# Shaping an antibody against an acyl-CoA dehydrogenase family protein

The target was an acyl-CoA dehydrogenase family protein from Alphaproteobacteria, possibly a single domain of it. The binding site spread across helices and loops, mixing hydrophobic patches with glutamates and exposed backbone.

Target sequence: MRATPDFDFALTESAQMIREVTARFADEQIAPLAAKADAEDWFPRAELWPAMGELGLHGITVEEEWGGLGLGYLDHVIAVEEVSRASASIGLSYGAHSNLCVNQVRRWGTDDQKRRYLPKLVSGEHLGALAMSETGAG

Starting antibody Fv: VH: EVQLVESGGGLVQPGRSLRLSCAASGFTFSDYNMHWVRQVPGKGLEWVSGIHGVLNLIGYVKSVKGRFTISRDNAKNSLYLQMNSLRAEDTALYYCVKGPLLWDTKNYSDSWGQGTLVTVSS VL: DIQMTQSPSTLSASVGDRVTITCRASQSFGFYLAWYQQKPGKAPKFLIYKVSTLQRGTPSRFSGSGDGTEFSLTISSLQPDDFATYYCLESFNHRMTFGQGTKVEIK

Residues are numbered sequentially along each chain, not by an antibody scheme. Every structure here was computed, and every outcome is a prediction drawn from those structures, with nothing measured. Each round applied mutations to the working design, the best one found so far.

At the start, the heavy chain's CDR-H2 loop lay against target M17, I18, V21 and L69, while CDR-H3 reached target P50 and E54. The light chain covered the target loop around W66 and the stretch from P119 to E125.

## The heavy-chain loops

Round 1 combined heavy-chain L55E and L101Y, and the variant was predicted to bind far more weakly. The original leucines had rested on target M17 and I18, and on target E54, respectively. The variant could not be placed reliably. A charge against a hydrophobic patch is a plausible cause, though the tyrosine may have contributed.

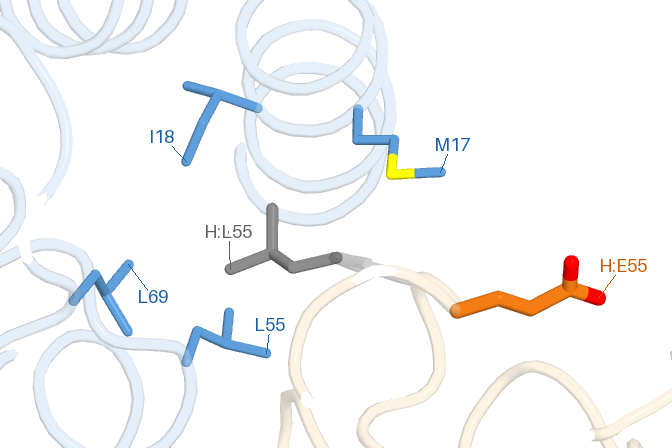
Heavy-chain L55E laid onto the earlier pose, with the old side chain gray, the new one orange, and target M17, I18, L55 and L69 blue. In every panel, a dashed line is a polar contact in that particular model; the text follows the consensus of the predictions, so the two can differ.

In round 2, heavy-chain L101M, L102F and W103Y were predicted to be tolerated, without a gain that would carry them forward. The tyrosine traded target F25 for A51 and L55 and made a backbone hydrogen bond to target E54. The phenylalanine kept its hold on E54 but lost target P50, and the methionine only grazed E54. Gains and losses apparently balanced.

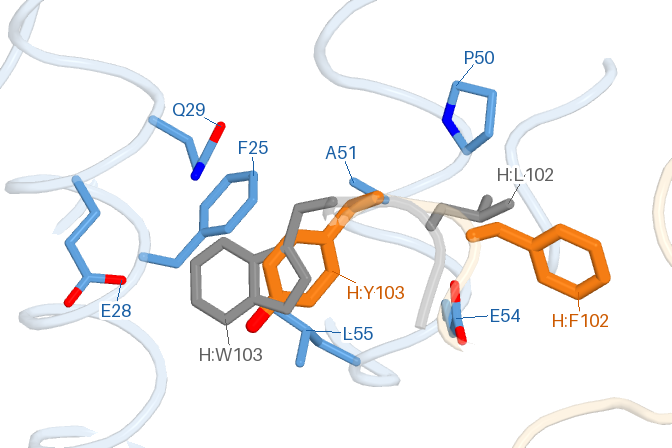
Heavy-chain W103Y and L102F beside target F25, Q29, P50, A51, E54 and L55.

Round 3 paired heavy-chain L102D with light-chain R95F and left predicted binding about the same. The aspartate gave up the leucine's packing and backbone hydrogen bond, while the phenylalanine settled against target E64, which the arginine had only brushed. New contacts elsewhere, with target R24 and E125, may have helped compensate.

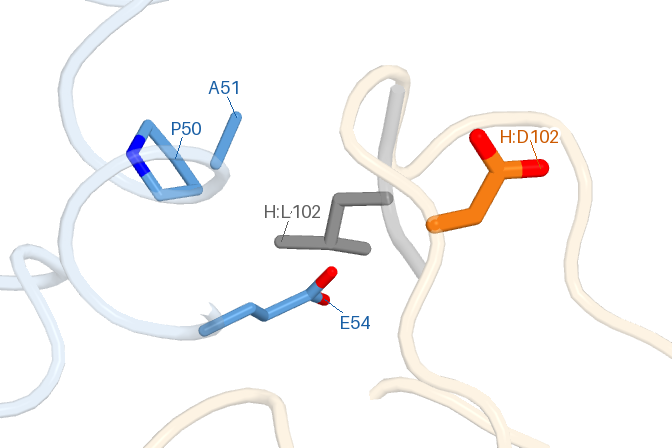
Heavy-chain L102D near target P50, A51 and E54.

## Where the two chains meet the target

Heavy-chain L102F with light-chain F92V and R95L, in round 4, was predicted to be severely damaging. Light-chain F92 had lain across target G53, G67, V122 and S123, and no dependable pose emerged for the variant. Since L102F had been tolerated in round 2, suspicion leans toward the light-chain mutations, though neither was isolated.

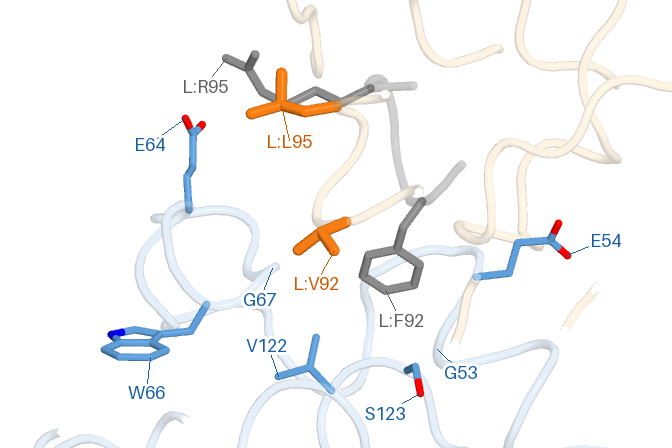
Light-chain F92V and R95L laid onto the earlier pose, with target G53, E64, G67, V122 and S123.

Round 5 introduced heavy-chain L101V with light-chain Y32Q and F92I, and predicted binding was much weaker. The leucine had touched target E54, and the tyrosine had hydrogen-bonded to the backbone of target P50 and E54. Both light-chain rings were gone, but the new arrangement was too uncertain to show which change mattered.

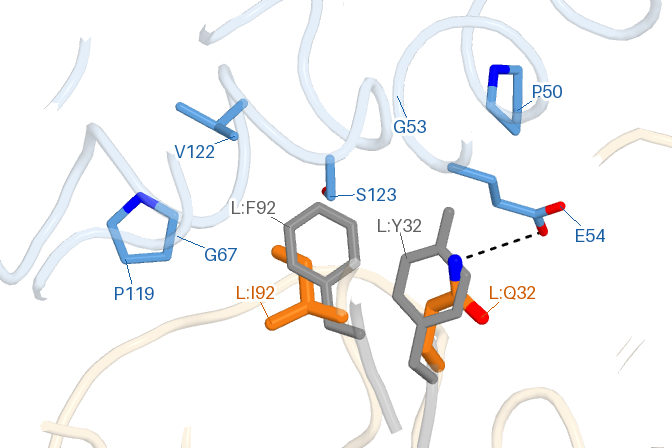
Light-chain F92I and Y32Q among target P50, G53, E54, G67, V122 and S123.

In round 6, heavy-chain L102M and light-chain R95G were predicted to weaken binding greatly. There was no trustworthy pose, and the old contacts explain little, since both positions had accepted other residues in round 3. Glycine may have made CDR-L3 too flexible.

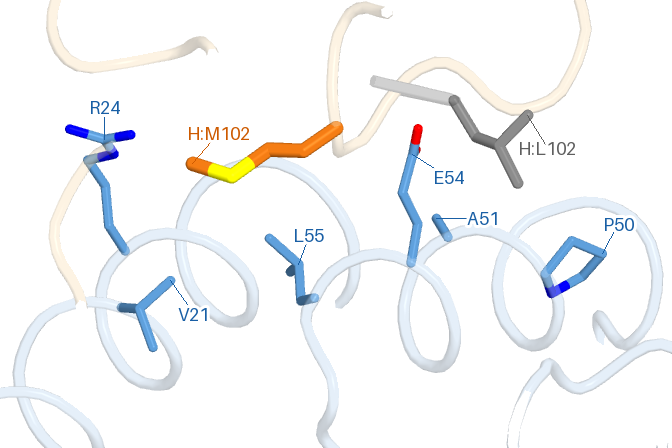
Heavy-chain L102M laid onto the earlier pose, near target P50, A51, E54 and L55.

## CDR-L1 and the other contact loops

Round 7 tried heavy-chain L57I with light-chain G30L, a pair predicted to be highly damaging. Heavy-chain L57 had leaned on target L69, while the glycine sat just within reach of target K120 and E125. The variant's placement was unresolved. Glycine fits tight spaces and unusual turns, so a larger residue may have distorted CDR-L1.

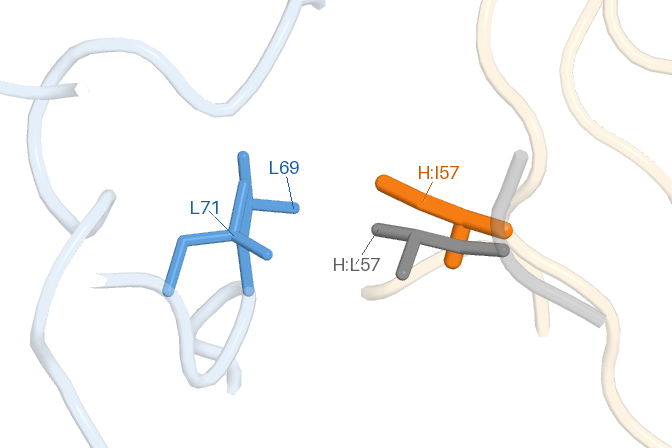
Heavy-chain L57I laid onto the earlier pose, beside target L69 and L71.

With light-chain F29I, Y32E and N93S, the round 8 variant was predicted to bind far more weakly. The phenylalanine had bridged target W66, G67, P119 and S123, and the asparagine had hydrogen-bonded to the backbone of target G67. New contacts could not be assigned. Losing the bridging ring and placing a negative charge near target E54 are both plausible costs.

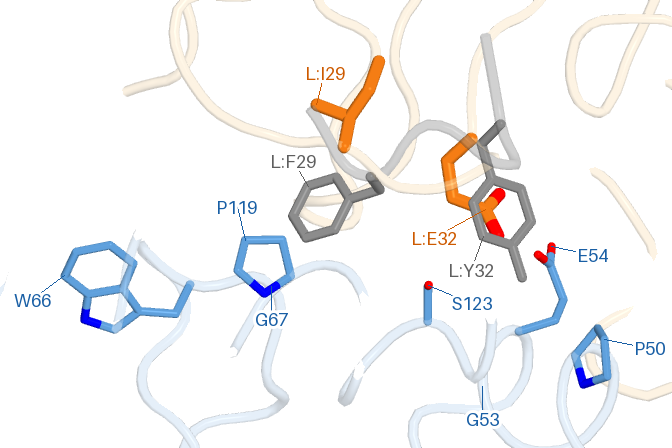
Light-chain F29I and Y32E with target P50, E54, W66, G67, P119 and S123.

Round 9, light-chain F29M and G30F, also brought a large predicted loss of binding. Again the antibody found no clear position on the target. The result fits a need for the ring at light-chain 29, the glycine at 30, or both.

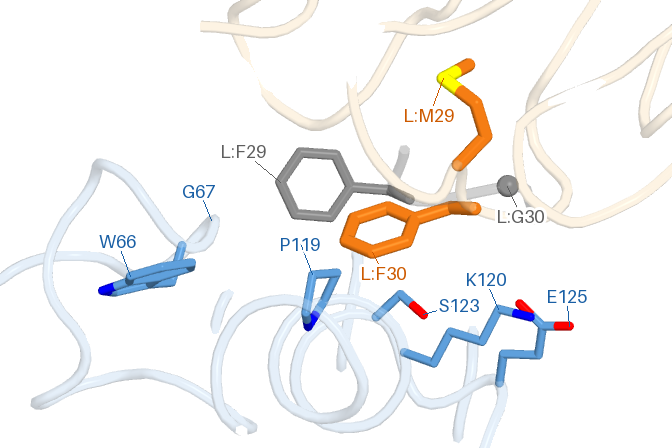
Light-chain F29M and G30F near target W66, P119, K120, S123 and E125.

In round 10, heavy-chain V54L with light-chain Y32S and F92S was predicted to be tolerated. The leucine still touched target V21, but neither serine held a lasting contact. Instead, light-chain G30 and F31 picked up contacts with target S123, while heavy-chain L102 let go of target P50 and E54. These shifts do not fully explain the outcome, but the two rings were evidently dispensable in this combination. The starting antibody remained the working design.

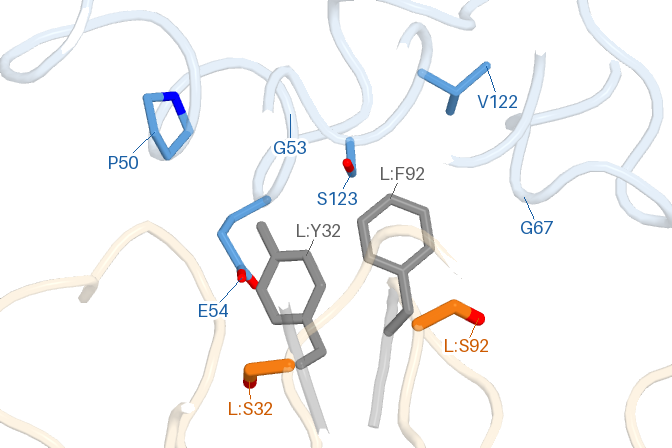
Light-chain F92S and Y32S facing target P50, G53, E54, G67, V122 and S123.

## Around target E54 and W66

Round 11 brought together heavy-chain T105K and light-chain Q27Y and N93Q. The variant was predicted to bind more tightly and became the working design.

The tyrosine preserved a hydrogen bond to the backbone of target E65 and extended the packing from target P119 to W66 and R115. Its ring and hydroxyl suit a spot offering both a broad surface and a backbone partner. The longer glutamine at light-chain 93 moved its hydrogen bond from the backbone of target G67 to that of G53 and lay against target E54. The lysine only skimmed target E47.

Elsewhere, heavy-chain N33 and H52 and light-chain Y32 gained hydrogen bonds to target E54, as heavy-chain L102 released it. No single mutation can take the credit.

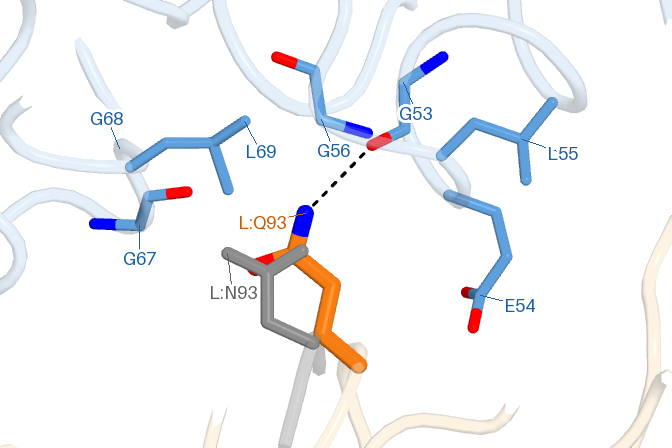
Light-chain N93Q among target G53, E54, G56 and G67.

## CDR-H2 and the helix bearing target V21

Heavy-chain V54F and L101M, in round 12, made no appreciable difference to predicted binding and were not kept. The phenylalanine reached target L55 as well as V21, but the methionine had no stable contact, and light-chain Y32 lost its hydrogen bond to target E54.

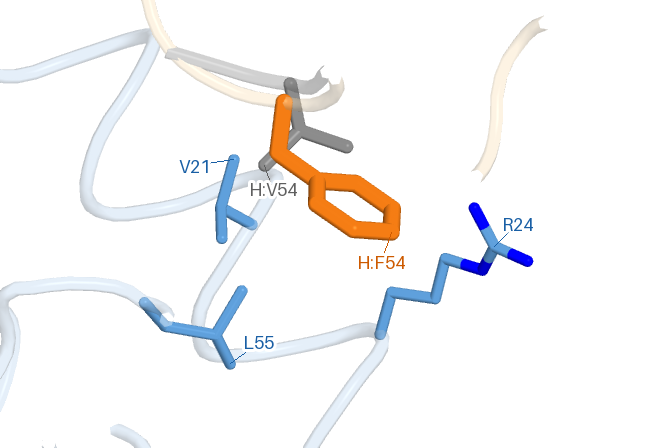
Heavy-chain V54F beside target V21, R24 and L55.

Round 13 made heavy-chain H52Q and L55F, which were predicted to be advantageous and joined the working design. The leucine had slipped off target I18 in round 11, and the phenylalanine regained it while still covering target M17, V21 and L69. The glutamine gave up the histidine's hydrogen bond to the backbone of target E54, and heavy-chain N33 also lost its bond to that residue, but the backbones of heavy-chain L102 and W103 formed new ones. A broad hydrophobic side chain seems to suit this patch, consistent with round 1, although H52Q may share the credit.

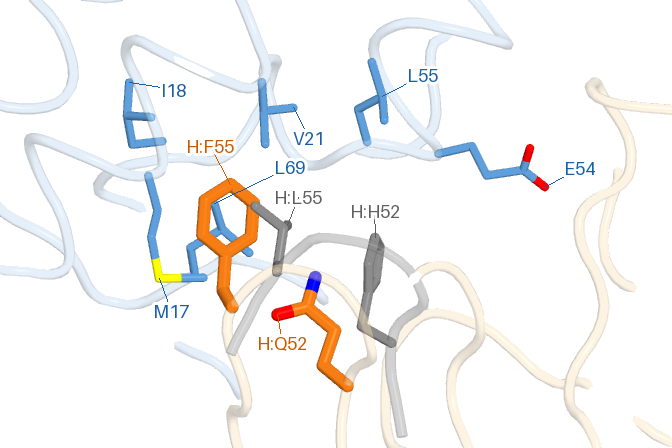
Heavy-chain L55F and H52Q with target M17, I18, V21, E54 and L69.

## The light chain near target P119

In round 14, heavy-chain L101G with light-chain Y27V and F29D was predicted to be very damaging. Neither the glycine nor the valine maintained contact with the target. The aspartate hydrogen-bonded to target S123 but abandoned the packing on W66, G67 and P119, ending up close to the negative charge of target E125. Lost aromatic packing and charge repulsion probably both played a part.

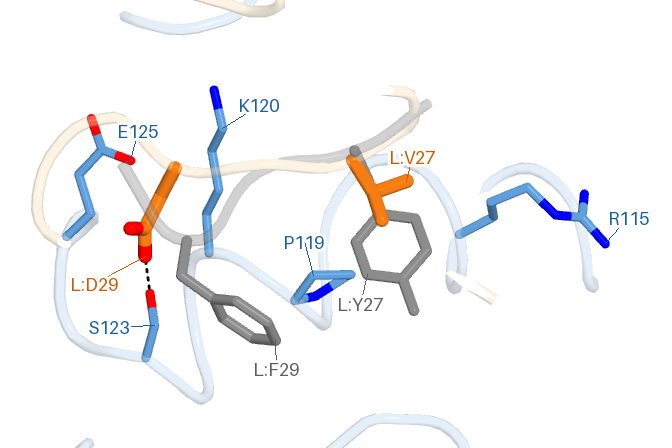
Light-chain F29D and Y27V, with the old binder laid onto the new pose, near target R115, P119, K120, S123 and E125.

Round 15 substituted light-chain Y27M, F31I and F92A, and the variant was expected to bind much more weakly. Light-chain F31 had rested on target P50 and E125, and its ring went along with those covering target W66 and V122. No credible pose remained, perhaps because so much aromatic surface was removed at once.

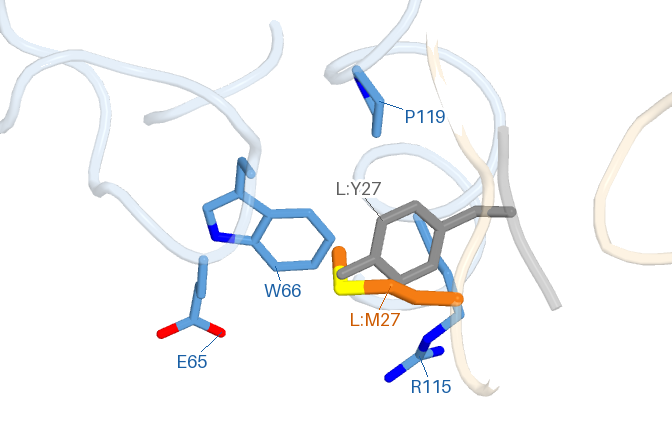
Light-chain Y27M beside target E65, W66, R115 and P119.

Light-chain Y27Q and H94R, in round 16, gave a variant predicted to bind more weakly. The arginine formed a salt bridge with target E64 and a hydrogen bond to the backbone of target G68. The restored glutamine kept the bond to target E65 but no longer reached R115, and contacts with target P50 and E54 were lost elsewhere. This supports tyrosine at light-chain 27 without isolating it, and shows that a new salt bridge need not improve a design.

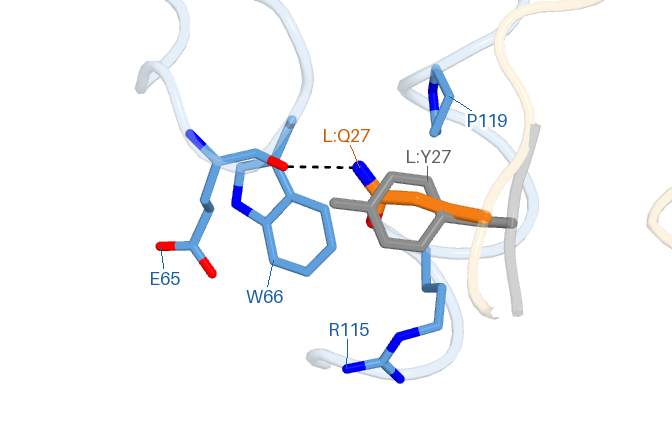
Light-chain Y27Q beside target E65, W66, R115 and P119.

## The whole interface

The best design overall came from round 13, carrying heavy-chain H52Q, L55F and T105K with light-chain Q27Y and N93Q. It was predicted to bind far more tightly than the start, with moderate confidence in the modelled interface.

Final design: VH: EVQLVESGGGLVQPGRSLRLSCAASGFTFSDYNMHWVRQVPGKGLEWVSGIQGVFNLIGYVKSVKGRFTISRDNAKNSLYLQMNSLRAEDTALYYCVKGPLLWDKKNYSDSWGQGTLVTVSS VL: DIQMTQSPSTLSASVGDRVTITCRASYSFGFYLAWYQQKPGKAPKFLIYKVSTLQRGTPSRFSGSGDGTEFSLTISSLQPDDFATYYCLESFQHRMTFGQGTKVEIK

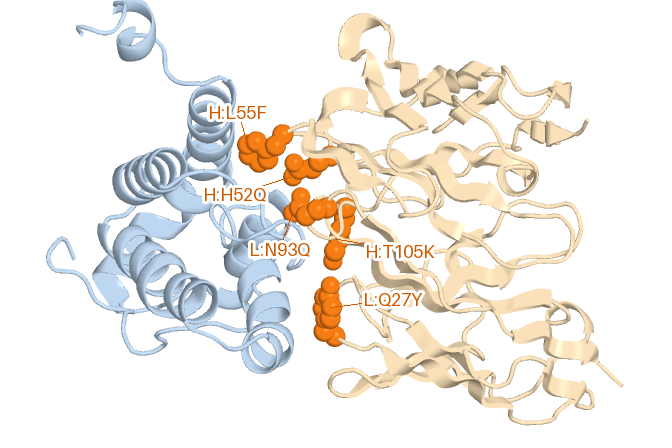
The final complex, with the target pale blue, the binder pale orange and side chains that differ from the start as orange spheres.

The predictions favored aromatic side chains at both ends of the site. Phenylalanine at heavy-chain 55 covered target M17, I18, V21 and L69, flanked by hydrophobic residues at heavy-chain 54 and 57. Tyrosine at light-chain 27 and phenylalanine at 29 covered target W66 and P119.

Between those patches, the favored design surrounded target E54 with hydrogen bonds from light-chain Y32 and Q93 and the backbone of heavy-chain L102 and W103. Side-chain identity was more negotiable here: heavy-chain 101 to 103 and light-chain 32 and 92 all tolerated replacement in some combination.

The predictions argue against acidic residues at heavy-chain 55 or light-chain 29 and 32, bulk in place of light-chain G30, and stripping the rings from light-chain 27, 29 and 31. Because mutations always came in groups, each of these preferences remains an inference.